# A minibinder against Plasmodium alpha-tubulin N-acetyltransferase

The surface covered by the binder was a patch of strands and loops on Plasmodium alpha-tubulin N-acetyltransferase, rich in tyrosine and lysine. All structures and outcomes described here were computed, and none was measured in a laboratory.

Target sequence: MKCVPSNKPPGEIKQLQIKKFTRDDLLFRRLENDVHKISHLSSKDQKLYGVLTSLVNIMDNDYKLYCLTHQNNLIGILKIGTKNLYLYDKKKLHYRSCTCVLDFYIMKDFQKRGLGIELFNCMLRDNTISPSNLCYDNPSYKMQNFLKKYFAPCNLIKQPNNFVTFDNYFV

Starting binder, 78 residues: GEISIEEARRLLRIVKRLEREADRQGDRDALRELQNTAAVLKVYLIEEGGLTPAEVEADAAADDADDADDARRRRRRR

Predicted structure:
């Protein structure tokens, strides 16, 4: 599935593309090396232990991977999936199926150009979901600032399981 | 659904047993998810359940308690 970045001129569209991949896509295996490279860069830049995203990880968990390319080079990824989570809110403990943001990274050379929000909005449209209806898996301060910048007003609540939600997640 | 205090206590014991099993098997992904679940249950039990941190940790550390809990549940109705 493809998502064309919104608000881009037709010439810009040829240079930038967003494609969704799941374990059922025949072309996904062709991206294995590129996904591994960008996941390694993401881990280095974020000072994480290990990588968050791999072909095996997507296949074993049936995640969705949104890939942003520039001239057919992979420059950004956004991974989402469904997890059953225990969430603590307003004196109540809930157990529910949650759509989760699990990895989100744009290569450094392409950051601060509005490409992150284009990729994120493509995912929102594809899933017909509000950013306030997502759970965010241990988001970096950079990711938290991204959410506050583009989806204000928002207050983020950190759960003891290291997921973060908007304060209106349960409304 | 909503989880009661008693359900959360039972779940914590189960989760900690499964955590030890995942650790023994080297299943790092399951271990992390179980540890994250235990953290939410512990906070809930302290904040809403009236348990002290020490009581919660004793429940969480009861490695032999899953067999003993089964035996105790069968006998405490006497």
């Amino acid at each position: 599935m493809k998502c064309v970045p919104s608000n881009k001129p037709p010439g810009e569209i040829k240079q930038l593309q967003i494609k969704k991949f799941t374990r059922d896509d025949l072309l996904f295996r062709r991206l294995e090396n590129d996904v591994h490279k960008i996941s390694h860069l993401s881990s280095k830049d974020q000072k994480l232990y290990g990588v968050l995203t791999s072909l095996v990880n997507i296949m074993d968990n049936d995640y969705k991977l949104y890939c942003l390319t520039h001239q057919n080079n992979l420059i950004g990824i956004l991974k989402i999936g469904t997890k059953n989570l225990y969430l603590y809110d307003k004196k109540k403990l809930h157990y529910r199926s949650c759509t989760c943001v699990l990895d989100f990274y744009i290569m450094k050379d392409f950051q601060k150009r509005g490409l992150g929000i284009e990729l994120f909005n493509c995912m929102l449209r594809d899933n017909t979901i509000s950013p306030s209806n997502l759970c965010y898996d241990n988001p970096s301060y950079k990711m938290q600032n991204f959410l506050k910048k583009y989806f204000a007003p928002c207050n983020l609540i950190k759960q003891p399981n290291n997921f973060v939600t908007f304060d209106n997640y349960f409304v | 659904g909503e989880i009661s205090i008693e359900e959360a206590r039972r779940l914590l014991r189960i989760v900690k047993r499964l955590e030890r099993e995942a650790d023994r098997q080297g299943d790092r992904d399951a271990l992390r998810e179980l540890q994250n679940t235990a953290a939410v249950l512990k906070v809930y039990l302290i904040e809403e359940g009236g348990l002290t941190p020490a009581e919660v940790e004793a429940d969480a550390a009861a490695d032999d308690a899953d067999d003993a809990d089964d035996a105790r549940r069968r006998r405490r109705r006497r």

The binder's N-terminal loop ran alongside target K92, L93 and Y95. Its first helix touched target Y86, and its second stretched across target K83, Y86, Y88 and the loop bearing P160 and N161. Each variant was made from, and compared with, the best design so far, termed the incumbent. Changed positions always belong to the binder.

## 1. Position 47

The change was E to T at position 47, and the predicted verdict was a large loss. The glutamate, in the second helix, had rested against target Y88, whereas the variant could not be placed with confidence. Threonine is short and branched near the backbone, so it may have lacked reach or strained the helix.

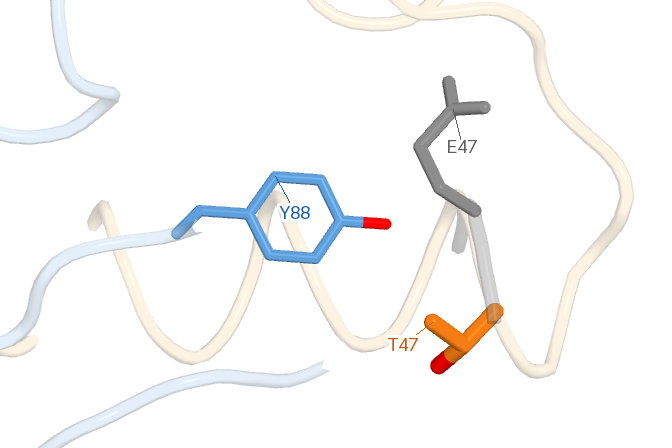
E to T at position 47 beside target Y88, with the old side chain in gray, the new in orange and the target's residues in blue. Each close-up shows one of several predicted models, with close polar atoms joined by dashes; some don't hold up in repeat predictions, and the text doesn't count them.

## 2. Position 8

The variant with A to S at position 8 was predicted to lose much of its affinity. This first-helix alanine had only grazed target L93, and with serine no reliable pose emerged. A hydroxyl may be unwelcome near leucine, but so faint a contact hardly explained the size of the loss.

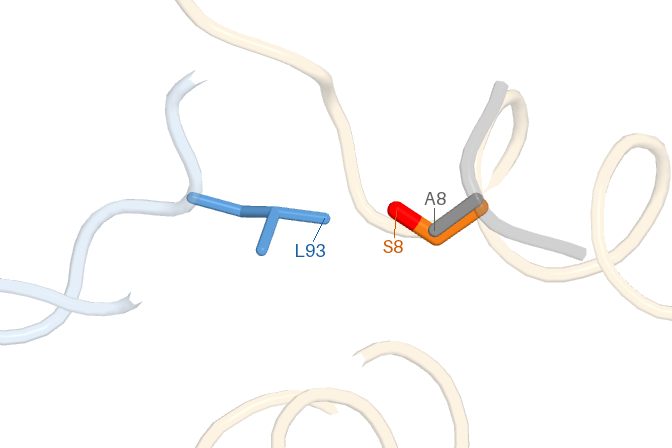
A to S at position 8, near target L93.

## 3. Position 3

With I to L at position 3, modelled binding was far worse. The loop isoleucine had nestled among target Y86, L93 and Y95 while hydrogen bonding to L93, backbone to backbone. The leucine variant's placement was uncertain. Since both residues are hydrophobic, shape probably mattered: isoleucine's branching favors an extended, strand-like backbone.

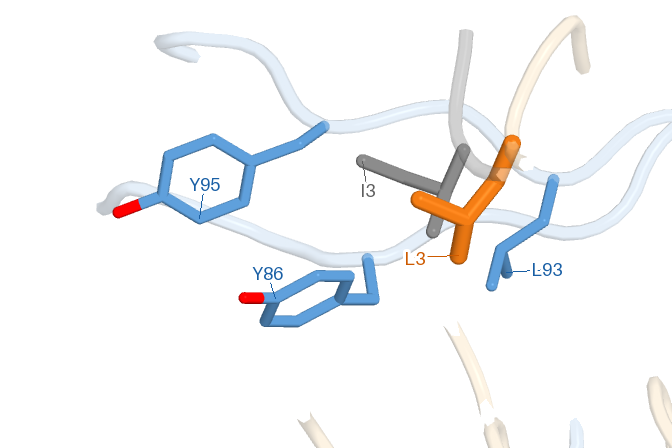
I to L at position 3, laid onto the earlier pose, with target Y86, L93 and Y95.

## 4. Position 48

For E to N at position 48, the computed verdict was a large loss. Asparagine kept this second-helix position's hydrogen bond to target Y88 and its contact with target K91, but no longer packed against Y88. Binder E47 gained a hydrogen bond to Y88, and binder I3 lost contact with target Y95. Hydrogen bonds apparently could not replace glutamate's length, or perhaps its charge beside the lysine.

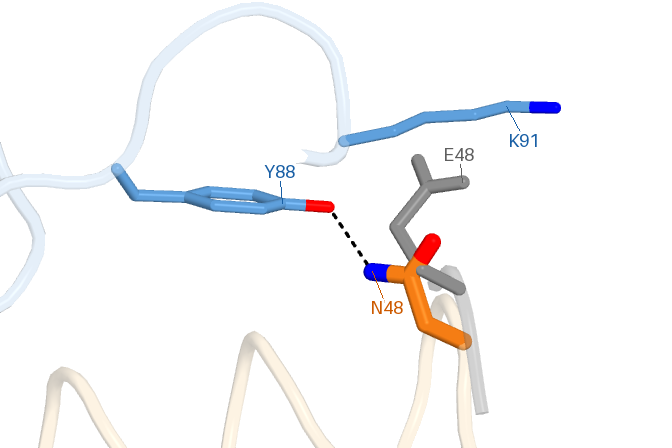
E to N at position 48, with target Y88 and K91.

## 5. Position 44

The variant with Y to F at position 44 was expected to gain affinity, and it became the incumbent. Both rings lay against target Y88, K92 and L93 from the second helix. The tyrosine hydroxyl had made no hydrogen bond to the target, so removing it plausibly avoided the cost of burying an unpartnered polar group.

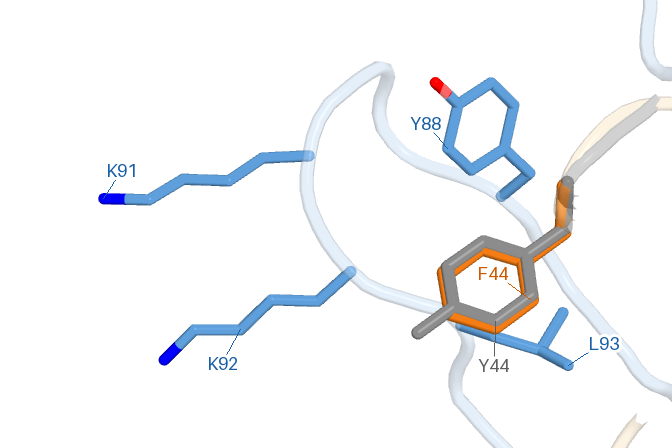
Y to F at position 44, with target Y88, K91, K92 and L93.

## 6. Positions 2 and 47

With E to I at position 2 and E to P at position 47, predicted binding was much weaker. Binder E2 had packed against target K92 and formed a salt bridge with it, while E47 had touched target Y88. The variant found no dependable pose. Isoleucine cannot form that bridge and proline disrupts helices, so either change could have been responsible.

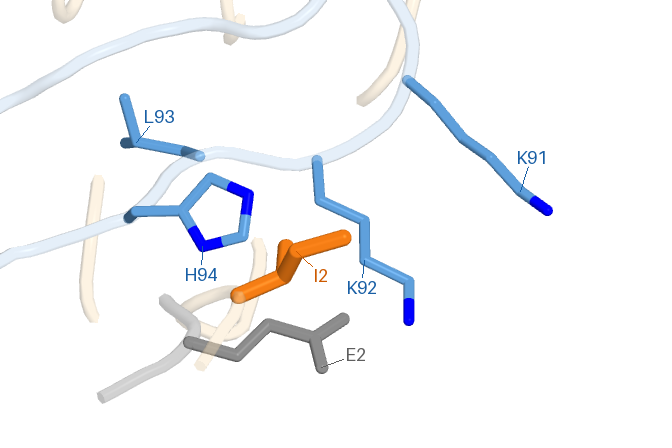
E to I at position 2, laid onto the earlier pose, with target K91, K92, L93 and H94.

## 7. Position 36

The change of N to K at position 36 drew a predicted verdict of heavy loss. In the incumbent, this second-helix asparagine had touched target N161 and hydrogen bonded to its backbone. Lysine made no lasting target contact, and the binder adopted a different pose. A compact amide seemed to suit this loop better than a long, charged chain.

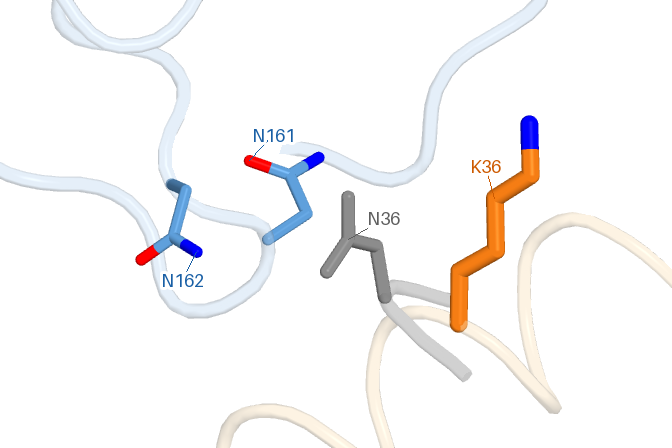
N to K at position 36, with target N161 and N162.

## 8. Position 3

The variant with I to L at position 3, now made alongside F44, was predicted to lose substantial affinity. Isoleucine's contacts with target Y86, L93 and Y95 again gave way to an unresolved pose, supporting the inference that side-chain shape mattered here.

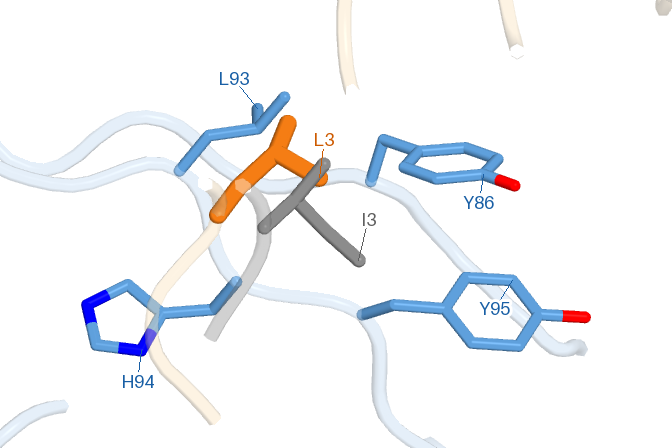
I to L at position 3, laid onto the earlier pose, with target Y86, L93, H94 and Y95.

## 9. Position 2

With E to D at position 2, computed binding was far poorer. The glutamate had lain along target K92 and paired with its charge, but the aspartate variant had no trustworthy placement. Because the charge was conserved, the shorter reach or altered backbone preference of aspartate was the likelier cause.

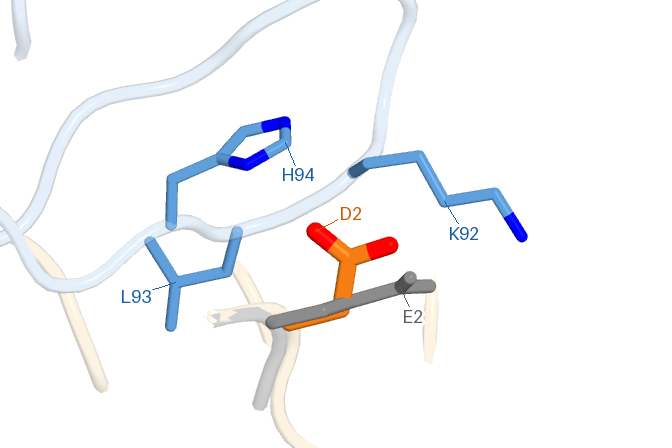
E to D at position 2, with target K92, L93 and H94.

## 10. Positions 40 and 48

For V to L at position 40 together with E to D at position 48, the predicted verdict was a large loss. The second-helix valine had fitted between target Y86, P160 and N161, while the glutamate had engaged target Y88 and K91. No convincing pose remained. Leucine may have crowded its site, and aspartate may have been too short, as asparagine seemed to be, but the effects were inseparable.

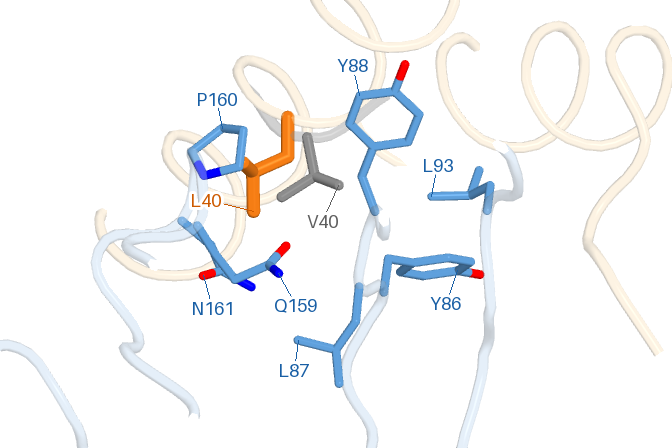
V to L at position 40, laid onto the earlier pose, with target residues including Y86, Y88, P160 and N161.

## 11. Position 11

The variant with L to H at position 11 was predicted to gain affinity and replaced the incumbent. Leucine, in the first helix, had simply packed against target Y86. Histidine kept that contact and added a hydrogen bond, probably a better match for a side chain that is both aromatic and polar. Elsewhere, binder L41 came against Y86, binder N36 gained a hydrogen bond to target N162, and binder E2 lost its salt bridge to target K92.

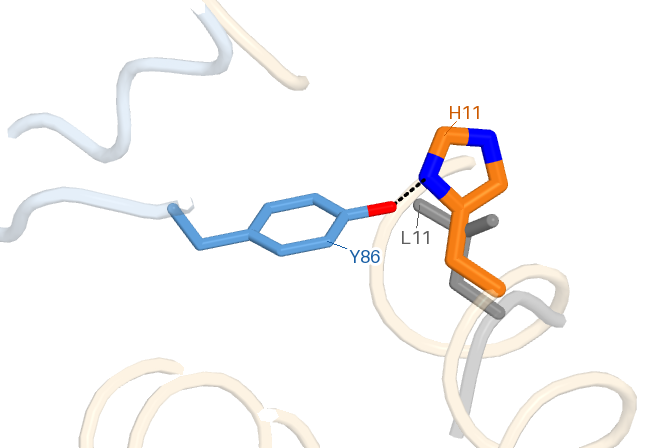
L to H at position 11, beside target Y86.

## 12. Positions 2 and 36

With E to Q at position 2 and N to H at position 36, modelled binding was much worse. Glutamine still lay against target K92. Histidine touched target N161 but lost asparagine's hydrogen bonds to the N161 backbone and to target N162. Those losses offered a likely explanation, although removing the charge at position 2 may also have contributed.

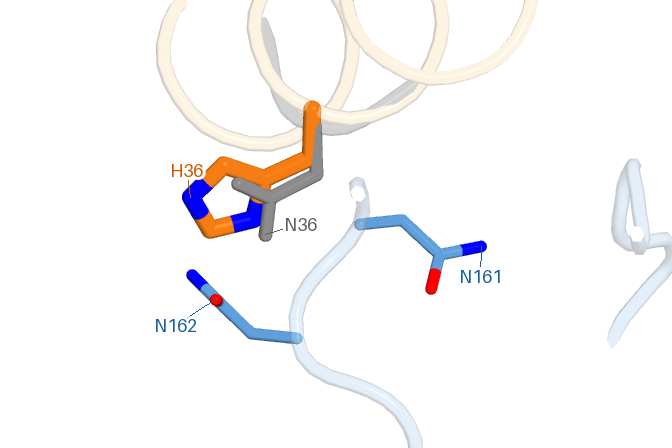
N to H at position 36, with target N161 and N162.

## 13. Position 39

For A to S at position 39, the computed verdict was neutral, and the incumbent stood. Both small residues touched target P160 from the second helix, and the added hydroxyl appeared neither to help nor to hinder.

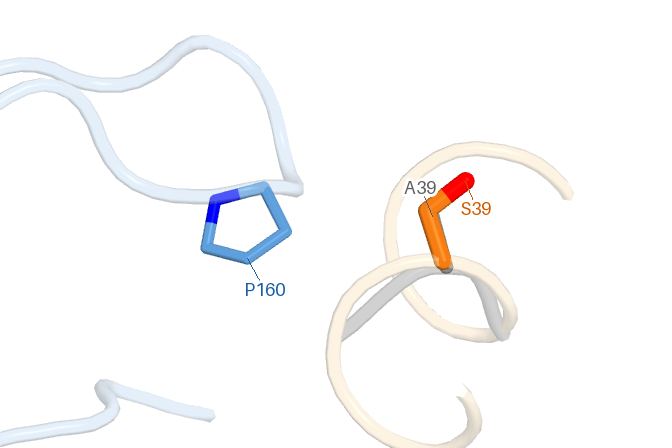
A to S at position 39, beside target P160.

## 14. Position 36

The variant with N to Y at position 36 was expected to lose affinity sharply. Tyrosine retained contact with target N161 but neither hydrogen bond to the target loop. All three replacements tried here had lost the bond to the N161 backbone, suggesting that it depended on asparagine's size and geometry.

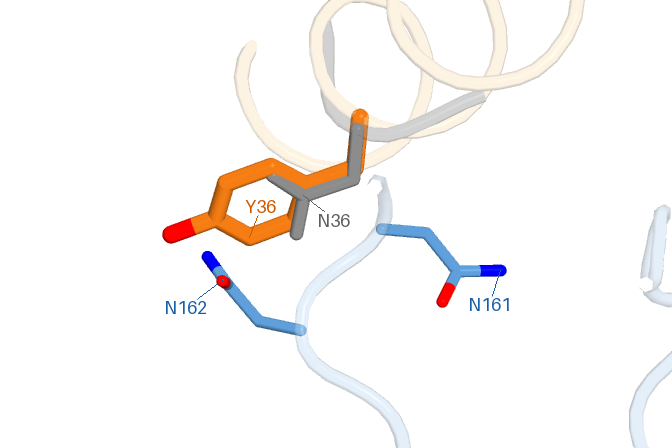
N to Y at position 36, with target N161 and N162.

## 15. Positions 37 and 47

With T to S at position 37 and E to R at position 47, predicted binding was better, and both changes entered the incumbent. In the second helix, serine still touched target Y86 and arginine still touched target Y88, while binder N36 lost its hydrogen bond to target N162. Arginine is long, favors helices and can lie across aromatic rings, unlike the threonine tried earlier. However, the contacts did not explain the gain, and neither change could be credited alone.

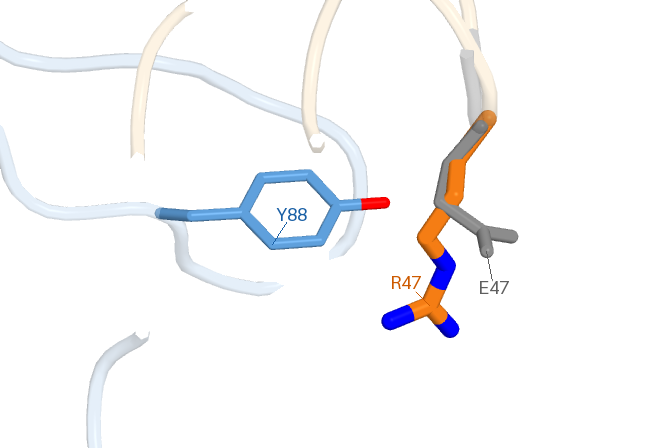
E to R at position 47, beside target Y88.

## 16. Position 77

For R to A at position 77, the predicted verdict was neutral, and the change was not kept. Neither residue, in the binder's C-terminal loop, made a persistent target contact, which probably accounted for the indifference.

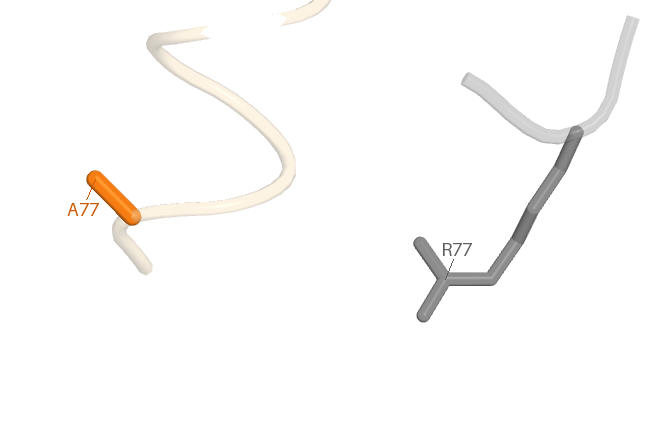
R to A at position 77, with the old binder laid onto the new pose and no target residue near enough to draw.

## The resulting design and the target's preferences

The best design overall was variant 15, which carried H11, S37, F44 and R47. It had a confidently modelled interface and was predicted to bind far better than the starting binder.

Final sequence: GEISIEEARRHLRIVKRLEREADRQGDRDALRELQNSAAVLKVFLIREGGLTPAEVEADAAADDADDADDARRRRRRR

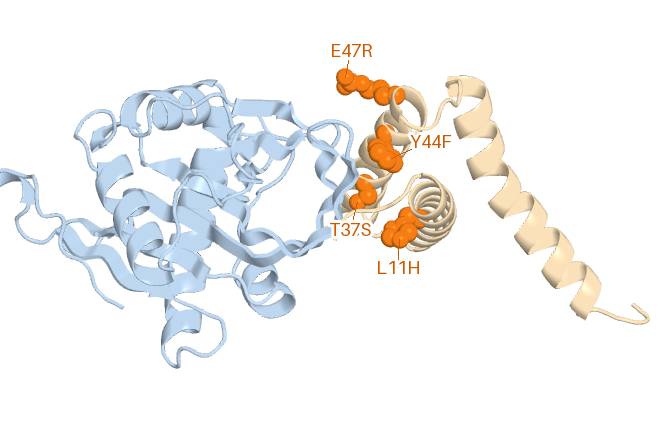
The whole final complex, with the target in pale blue, the binder in pale orange and side chains differing from the start as orange spheres.

The predictions favored a binder that covered the target's tyrosines closely. Target Y86 was best met by a hydrogen-bonding histidine at position 11, surrounded by binder S37, V40 and L41. Target Y88 was covered by binder V43, a nonpolar ring at 44 and long side chains at 47 and 48, with arginine at 47 supported only in combination with S37.

Around this core, the predictions favored glutamate at 2 against target K92, isoleucine at 3 against target L93 and Y95, and asparagine at 36 bonded to the target N161 backbone. Position 39 accepted alanine or serine. Binder G1's backbone bond to target Y95 and binder E33's salt bridge to target K83 were present at both start and finish but went untested.

The predictions argued against shortening the side chains at 2, 47 or 48, enlarging the one at 36, and placing leucine at 3 or serine at 8. Leucine at 40 and proline at 47 were suspect, though tried only in pairs. On this surface, even conservative changes often carried a large predicted cost.